Designing an antibody Fv against a Bacteroidota acylphosphatase

A helix lysine on the target, an acylphosphatase from Bacteroidota, sits among the light-chain loops of the starting antibody. The site spans that helix and neighbouring strands. Every structure and outcome here is a prediction, not an experimental result.

Target: MEQTISITISGLVQGVYYRHSTKEKALELGISGVVKNLPDGNVHILATGTADQLDELVHWCKQGPPHAKVKSVDVENLERQVFMSFVIQRS

Starting design: VH: QITLKESGPTLVKPTQTLTLTCTFSGFSLSNVLNSVSWIRQPPGKALEWLASIRGEDRKYNNPSLKSRLTVTKDTSKNQVVLTMTNMDPVDTATYYCARFVYRSKSSPSLTIWGQGTLVTVSS VL: DIQMTQSPSSLSTSVGDRVTITCRASQDVLIDLAWYQQKPGKAPKLLIYAADNLESGVASRFSGSGSGTDFTFTISSLQPEDVATYFCQQSYDYPYTFGQGTKLEIK

Numbering is sequential along each chain. Binder residues are marked VH or VL, and unmarked residues are the target's. Initially, Lys62 forms a salt bridge with VL Asp32, Asp55 forms one with VH Arg54, and VH Val32 nestles against Gln3, Ala51 and Leu54.

Q: What is the verdict on VH p.Asn31Thr with VL p.Asp93His?

A: Strongly detrimental, by prediction. VH Asn31 only grazes Gln3 and Asn77, while VL Asp93 rests against His59. The mutant cannot be placed reliably on the target, so contacts cannot assign blame.

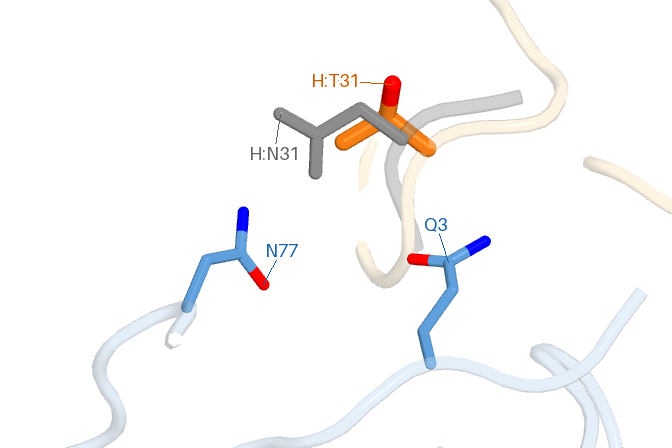
VH p.Asn31Thr near Gln3 and Asn77, with the old side chain gray, the new one orange and target residues blue. Dashes in these pictures mark polar contacts in a single prediction; the text goes by what most predictions agree on, which may be fewer bonds.

Q: Is VH p.Leu110Asn a poorer binder than the starting design?

A: No, it is predicted to bind far better and is carried forward. Neither side chain at this CDR-H3 position steadily touches the target, suggesting an indirect effect. VH Arg58 gains a salt bridge to Asp55 and VH Arg103 settles against Asp74, although hydrogen bonds to Asp74 and His59 disappear elsewhere.

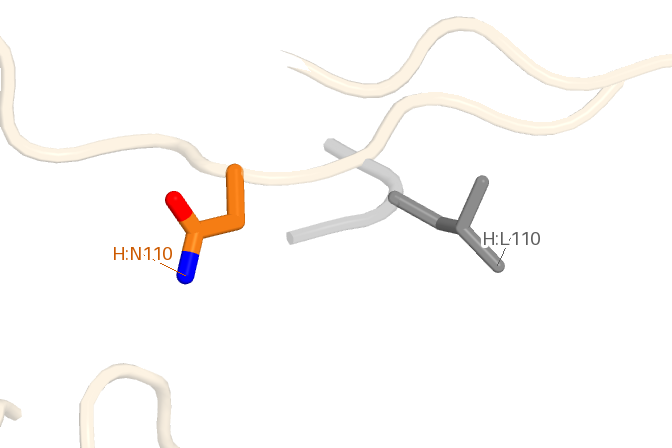
VH p.Leu110Asn, with the old binder overlaid on the new pose and no target residue close enough to draw.

Q: How does VH p.Ser30Asp with VH p.Arg103Gln compare with the best design so far?

A: It is expected to bind more tightly, and both substitutions stay. VH position 30 keeps its backbone hydrogen bond to Gln3. VH Gln103 gives up arginine's packing and salt bridge with Asp74 but preserves the backbone pairing with Val75. Nearby hydrogen bonds to Glu76 also go, so the contacts leave the gain unexplained.

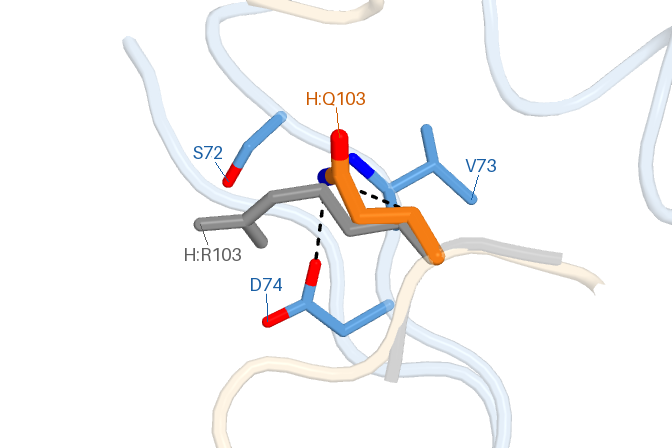
VH p.Arg103Gln beside Ser72, Val73 and Asp74.

Q: What is the verdict on VL p.Tyr92Ile?

A: Detrimental to predicted binding. This CDR-L3 tyrosine lies against Lys62, with a backbone hydrogen bond to it and another hydrogen bond to Gln63. Isoleucine keeps only the packing, so a branched side chain may fit less well than a flat ring.

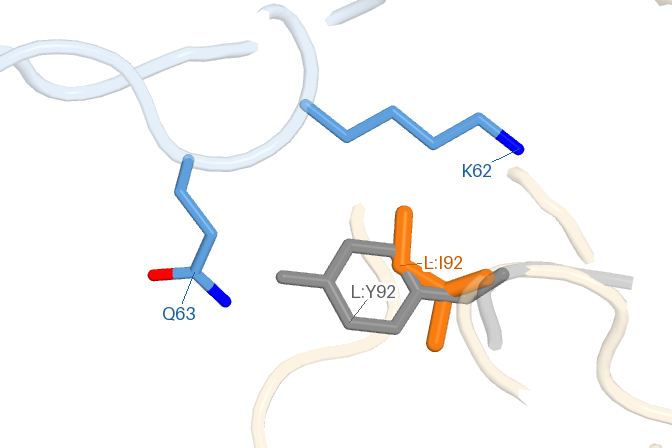
VL p.Tyr92Ile beside Lys62 and Gln63.

Q: Does VH p.Asp30Leu with VL p.Ser91Gly make a poorer binder?

A: Yes, far poorer in the model. Their respective backbone hydrogen bonds to Gln3 and Lys62 vanish, and the antibody adopts another pose, with VL Gly91 bonding to the backbone of Met84. Either substitution could be responsible.

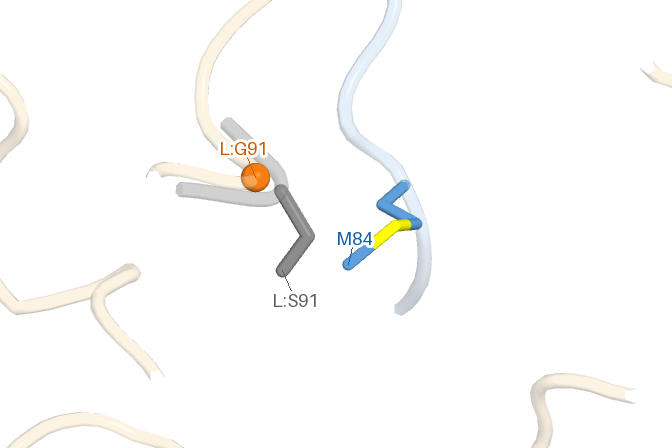
VL p.Ser91Gly near Met84, with the old binder overlaid on the new pose.

Q: How does VH p.Glu56Lys compare with the best design so far?

A: Predicted binding is about the same, and it is not kept. This CDR-H2 position retains its backbone hydrogen bond to Asp52, which may explain why reversing the side-chain charge matters little.

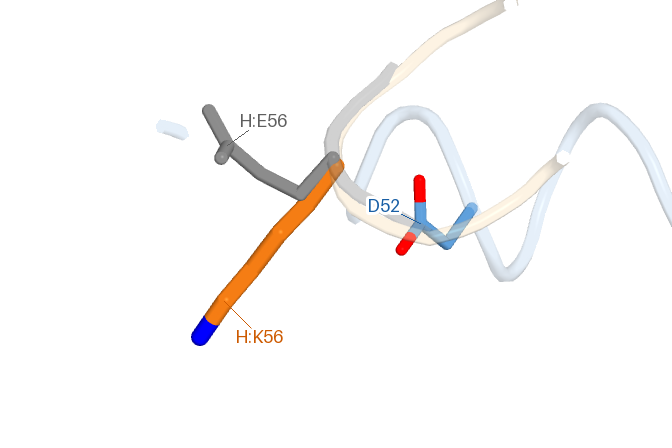
VH p.Glu56Lys beside Asp52.

Q: What is the verdict on VH p.Val32Phe with VH p.Leu33Tyr?

A: Detrimental, as computed. In CDR-H1, phenylalanine reaches Ile5, Asp55 and Val75 but stops packing against Gln3, while tyrosine keeps leucine's contact with Asn77. VH Arg58 and VH Tyr102 lose some helix packing, so the added bulk may displace neighbouring loops.

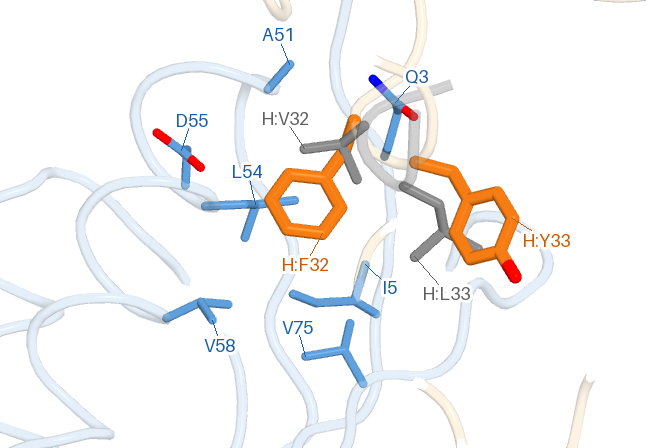
VH p.Val32Phe and VH p.Leu33Tyr near Gln3, Ile5, Ala51, Leu54, Asp55 and Val75.

Q: Is VH p.Asp57Glu a poorer binder?

A: No, it is modelled as roughly equivalent and is set aside. The longer side chain rests against Asp52 without the close approach of like charges, and the backbone hydrogen bond survives. This tidier chemistry brings no evident gain.

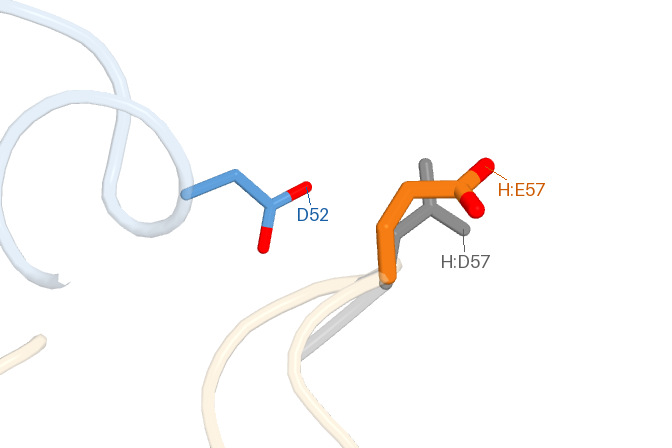
VH p.Asp57Glu beside Asp52.

Q: How does VH p.Asp30Ala with VH p.Asn31Thr bind?

A: Much like the best design so far, by prediction, so neither is adopted. Alanine keeps the backbone hydrogen bond to Gln3, and threonine only brushes that residue. Neither original side chain appears essential.

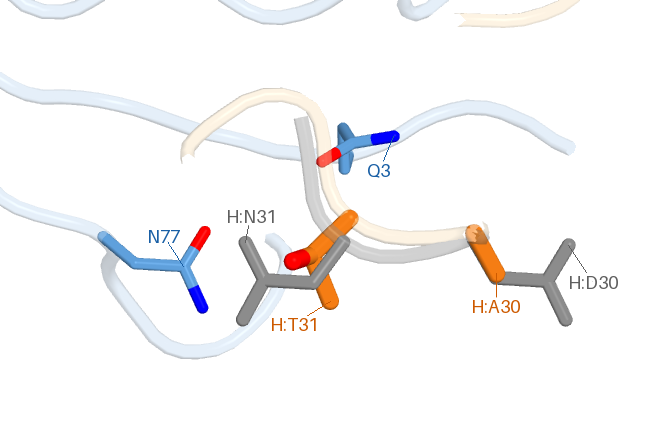
VH p.Asp30Ala and VH p.Asn31Thr near Gln3 and Asn77.

Q: What is the verdict on VH p.Val32Ile with VL p.Tyr96Leu?

A: Neutral in the model, and not retained. Isoleucine reproduces valine's contacts with Gln3, Ala51 and Leu54, as befits a similar hydrophobic shape. VL position 96 has no steady contact before or after. VH Glu56 and VH Asp57 lose their backbone bonds to Asp52 without apparent net cost.

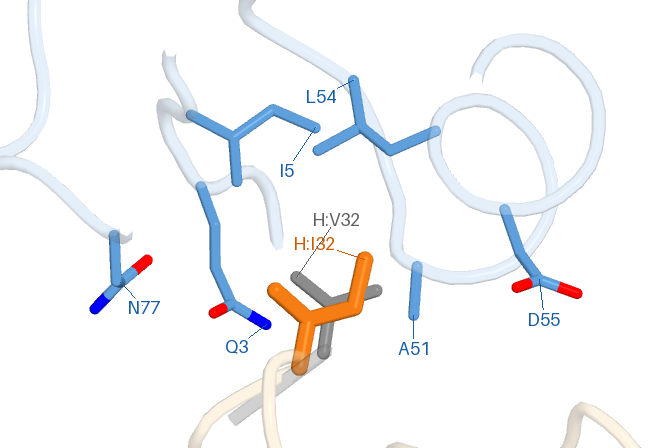
VH p.Val32Ile near Gln3, Ala51 and Leu54.

Q: Does VH p.Arg54Tyr with VH p.Ser104Met make a poorer binder?

A: Yes, predicted binding is far weaker. Tyrosine hardly reaches Asp55, where arginine supplies packing and a salt bridge. Methionine lies more fully against Val75 and Glu76 than serine does. The lost charge pair is a plausible cause, though it is not tested alone.

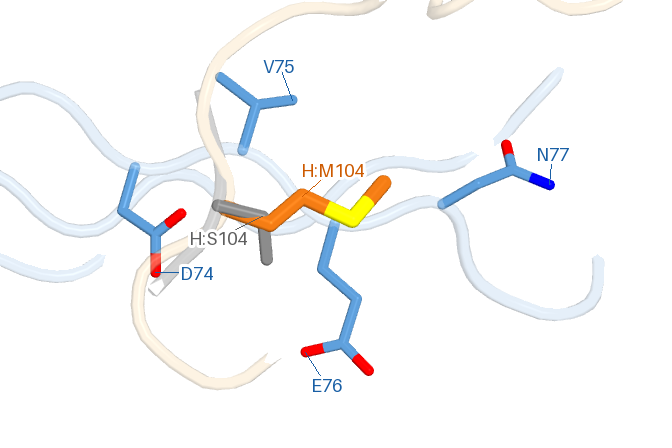
VH p.Ser104Met beside Asp74, Val75, Glu76 and Asn77.

Q: How does VH p.Gly55His with VL p.Tyr92Phe compare with the best design so far?

A: It is expected to bind more weakly. Phenylalanine holds Lys62 but lacks the hydroxyl for bonding to Gln63. Histidine presses against Ala51, while its CDR-H2 neighbours lose packing with Asp55 and backbone bonds to Asp52, perhaps because the loop needs glycine's small size.

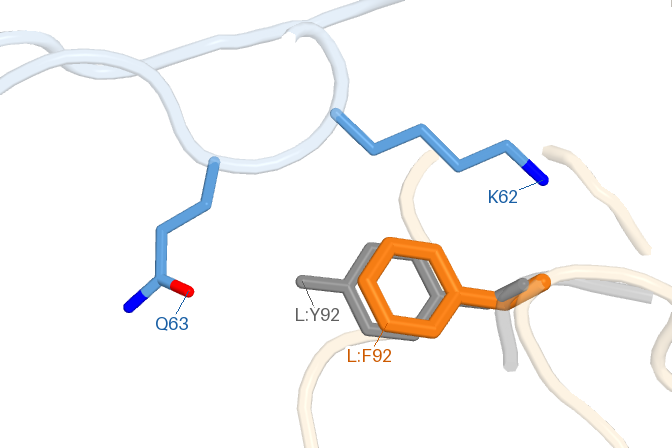
VL p.Tyr92Phe beside Lys62 and Gln63.

Q: What is the verdict on VH p.Arg54Met with VL p.Ser91Arg?

A: Detrimental, by prediction. Methionine still touches Asp55 but cannot form the salt bridge. VL Arg91 keeps the backbone bond to Lys62, so suspicion again falls on losing VH Arg54, although an added positive charge near the lysine could also hurt.

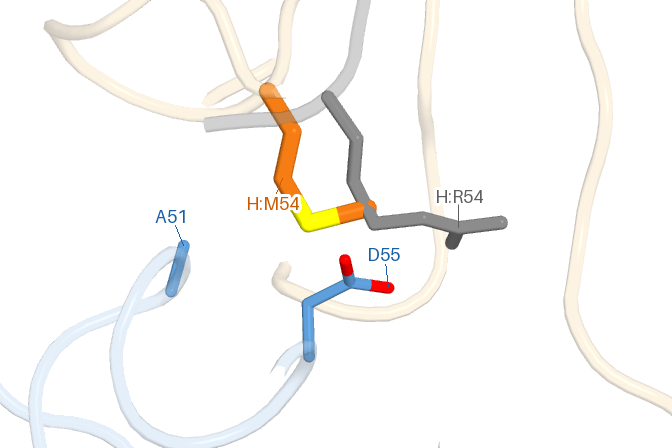
VH p.Arg54Met near Ala51 and Asp55.

Q: Does VH p.Arg58Ser with VL p.Tyr92Phe make a poorer binder?

A: No, it is a better predicted binder, and both are carried forward. Serine abandons arginine's contacts with Asp52, Asp55 and Glu56, salt bridge included. Phenylalanine keeps Lys62 and trades the Gln63 hydrogen bond for packing. Elsewhere, VH Leu33 meets Val75, VH Asp57 leans on Asp52 and VH Ser104 bonds to Glu76. The interface may settle better, but neither substitution earns separate credit.

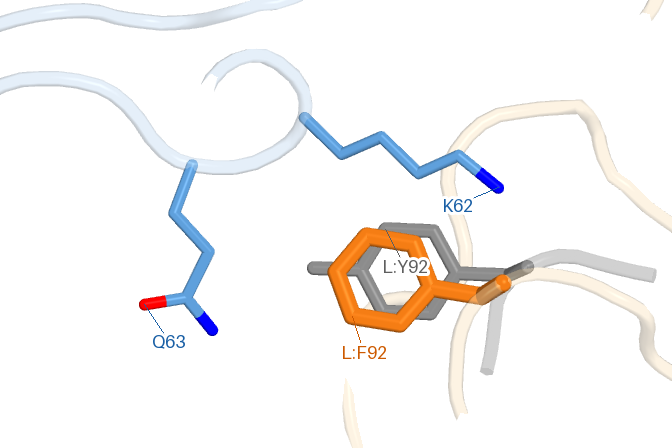
VL p.Tyr92Phe beside Lys62 and Gln63.

Q: How does VL p.Asn53Thr with VL p.Phe92Tyr bind?

A: About as well as the best design so far, in the model, and neither is kept. VL position 53, in CDR-L2, makes no steady contact. The restored tyrosine holds Lys62 without packing against Gln63, suggesting that either ring serves.

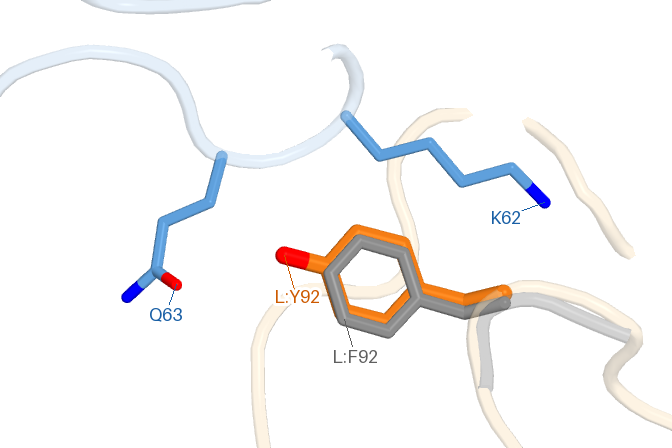
VL p.Phe92Tyr beside Lys62 and Gln63.

Q: What is the verdict on VL p.Val29Ile?

A: Neutral, as computed, so valine stays. Neither residue at this CDR-L1 position steadily engages the target, which fits the lack of change.

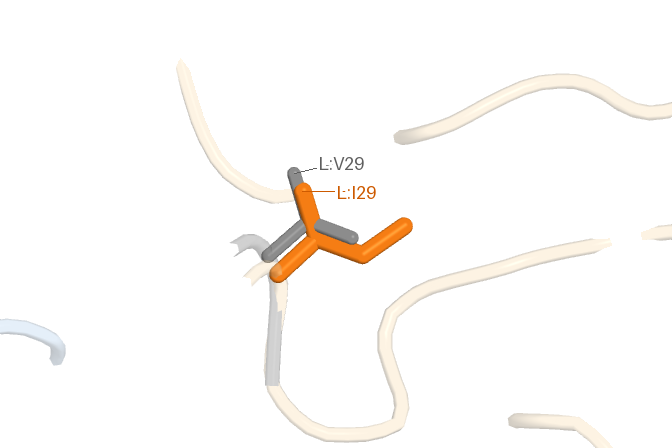
VL p.Val29Ile, with no target residue close enough to draw.

Q: Does VH p.Asp57Tyr with VL p.Asp93His make a poorer binder?

A: Yes, a poorer one by prediction. Tyrosine loses aspartate's packing and backbone bond with Asp52, while VL position 93 only skims His59 either way. The lost contacts may matter, but VL His93 also appears in the first mutant and remains a suspect.

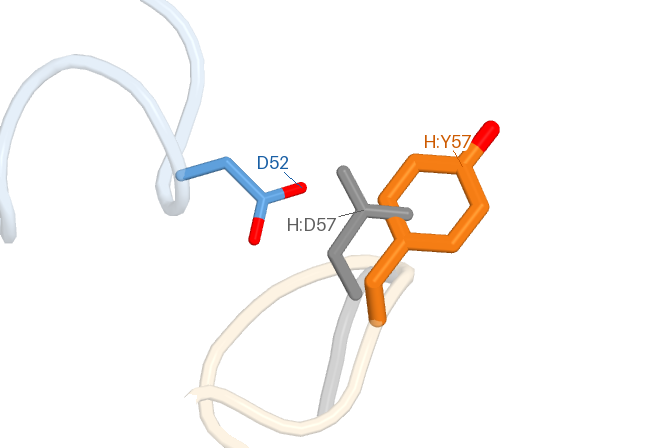
VH p.Asp57Tyr beside Asp52.

The best design overall carries VH p.Ser30Asp, VH p.Arg58Ser, VH p.Arg103Gln, VH p.Leu110Asn and VL p.Tyr92Phe. It is predicted to bind far better than the start, with a confidently modelled interface.

Final design: VH: QITLKESGPTLVKPTQTLTLTCTFSGFSLDNVLNSVSWIRQPPGKALEWLASIRGEDSKYNNPSLKSRLTVTKDTSKNQVVLTMTNMDPVDTATYYCARFVYQSKSSPSNTIWGQGTLVTVSS VL: DIQMTQSPSSLSTSVGDRVTITCRASQDVLIDLAWYQQKPGKAPKLLIYAADNLESGVASRFSGSGSGTDFTFTISSLQPEDVATYFCQQSFDYPYTFGQGTKLEIK

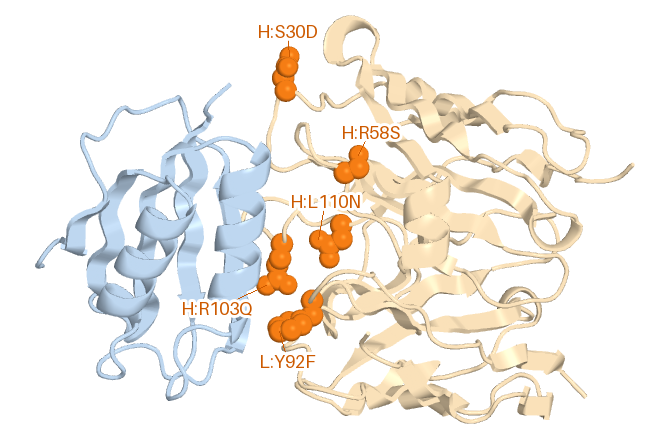
The final complex, with the target pale blue, the binder pale orange and side chains that differ from the start as orange spheres.

What does this target want from a binder? Around Lys62, the predictions favor an aromatic ring at VL position 92, alongside the backbone bond from VL Ser91 and the salt bridge from VL Asp32, which is never varied. At Asp55 they appear to favor VH Arg54, whereas the salt-bridging arginines at VH positions 58 and 103 are dispensable. The patch around Gln3 and Ala51 suits valine or isoleucine at VH position 32. In CDR-H3, VH Tyr102, also unvaried, spans helix and strand, and VH positions 103 to 106 hydrogen-bond along Asp74 to Glu76. Away from direct contact, asparagine is strongly favored over leucine at VH position 110.

The predictions argue against isoleucine at VL position 92. Less certainly, because the evidence comes from paired substitutions, they discourage replacing VH Arg54, VH Gly55 or VL Ser91, placing aromatic rings at VH positions 32, 33 or 57, and putting histidine at VL position 93.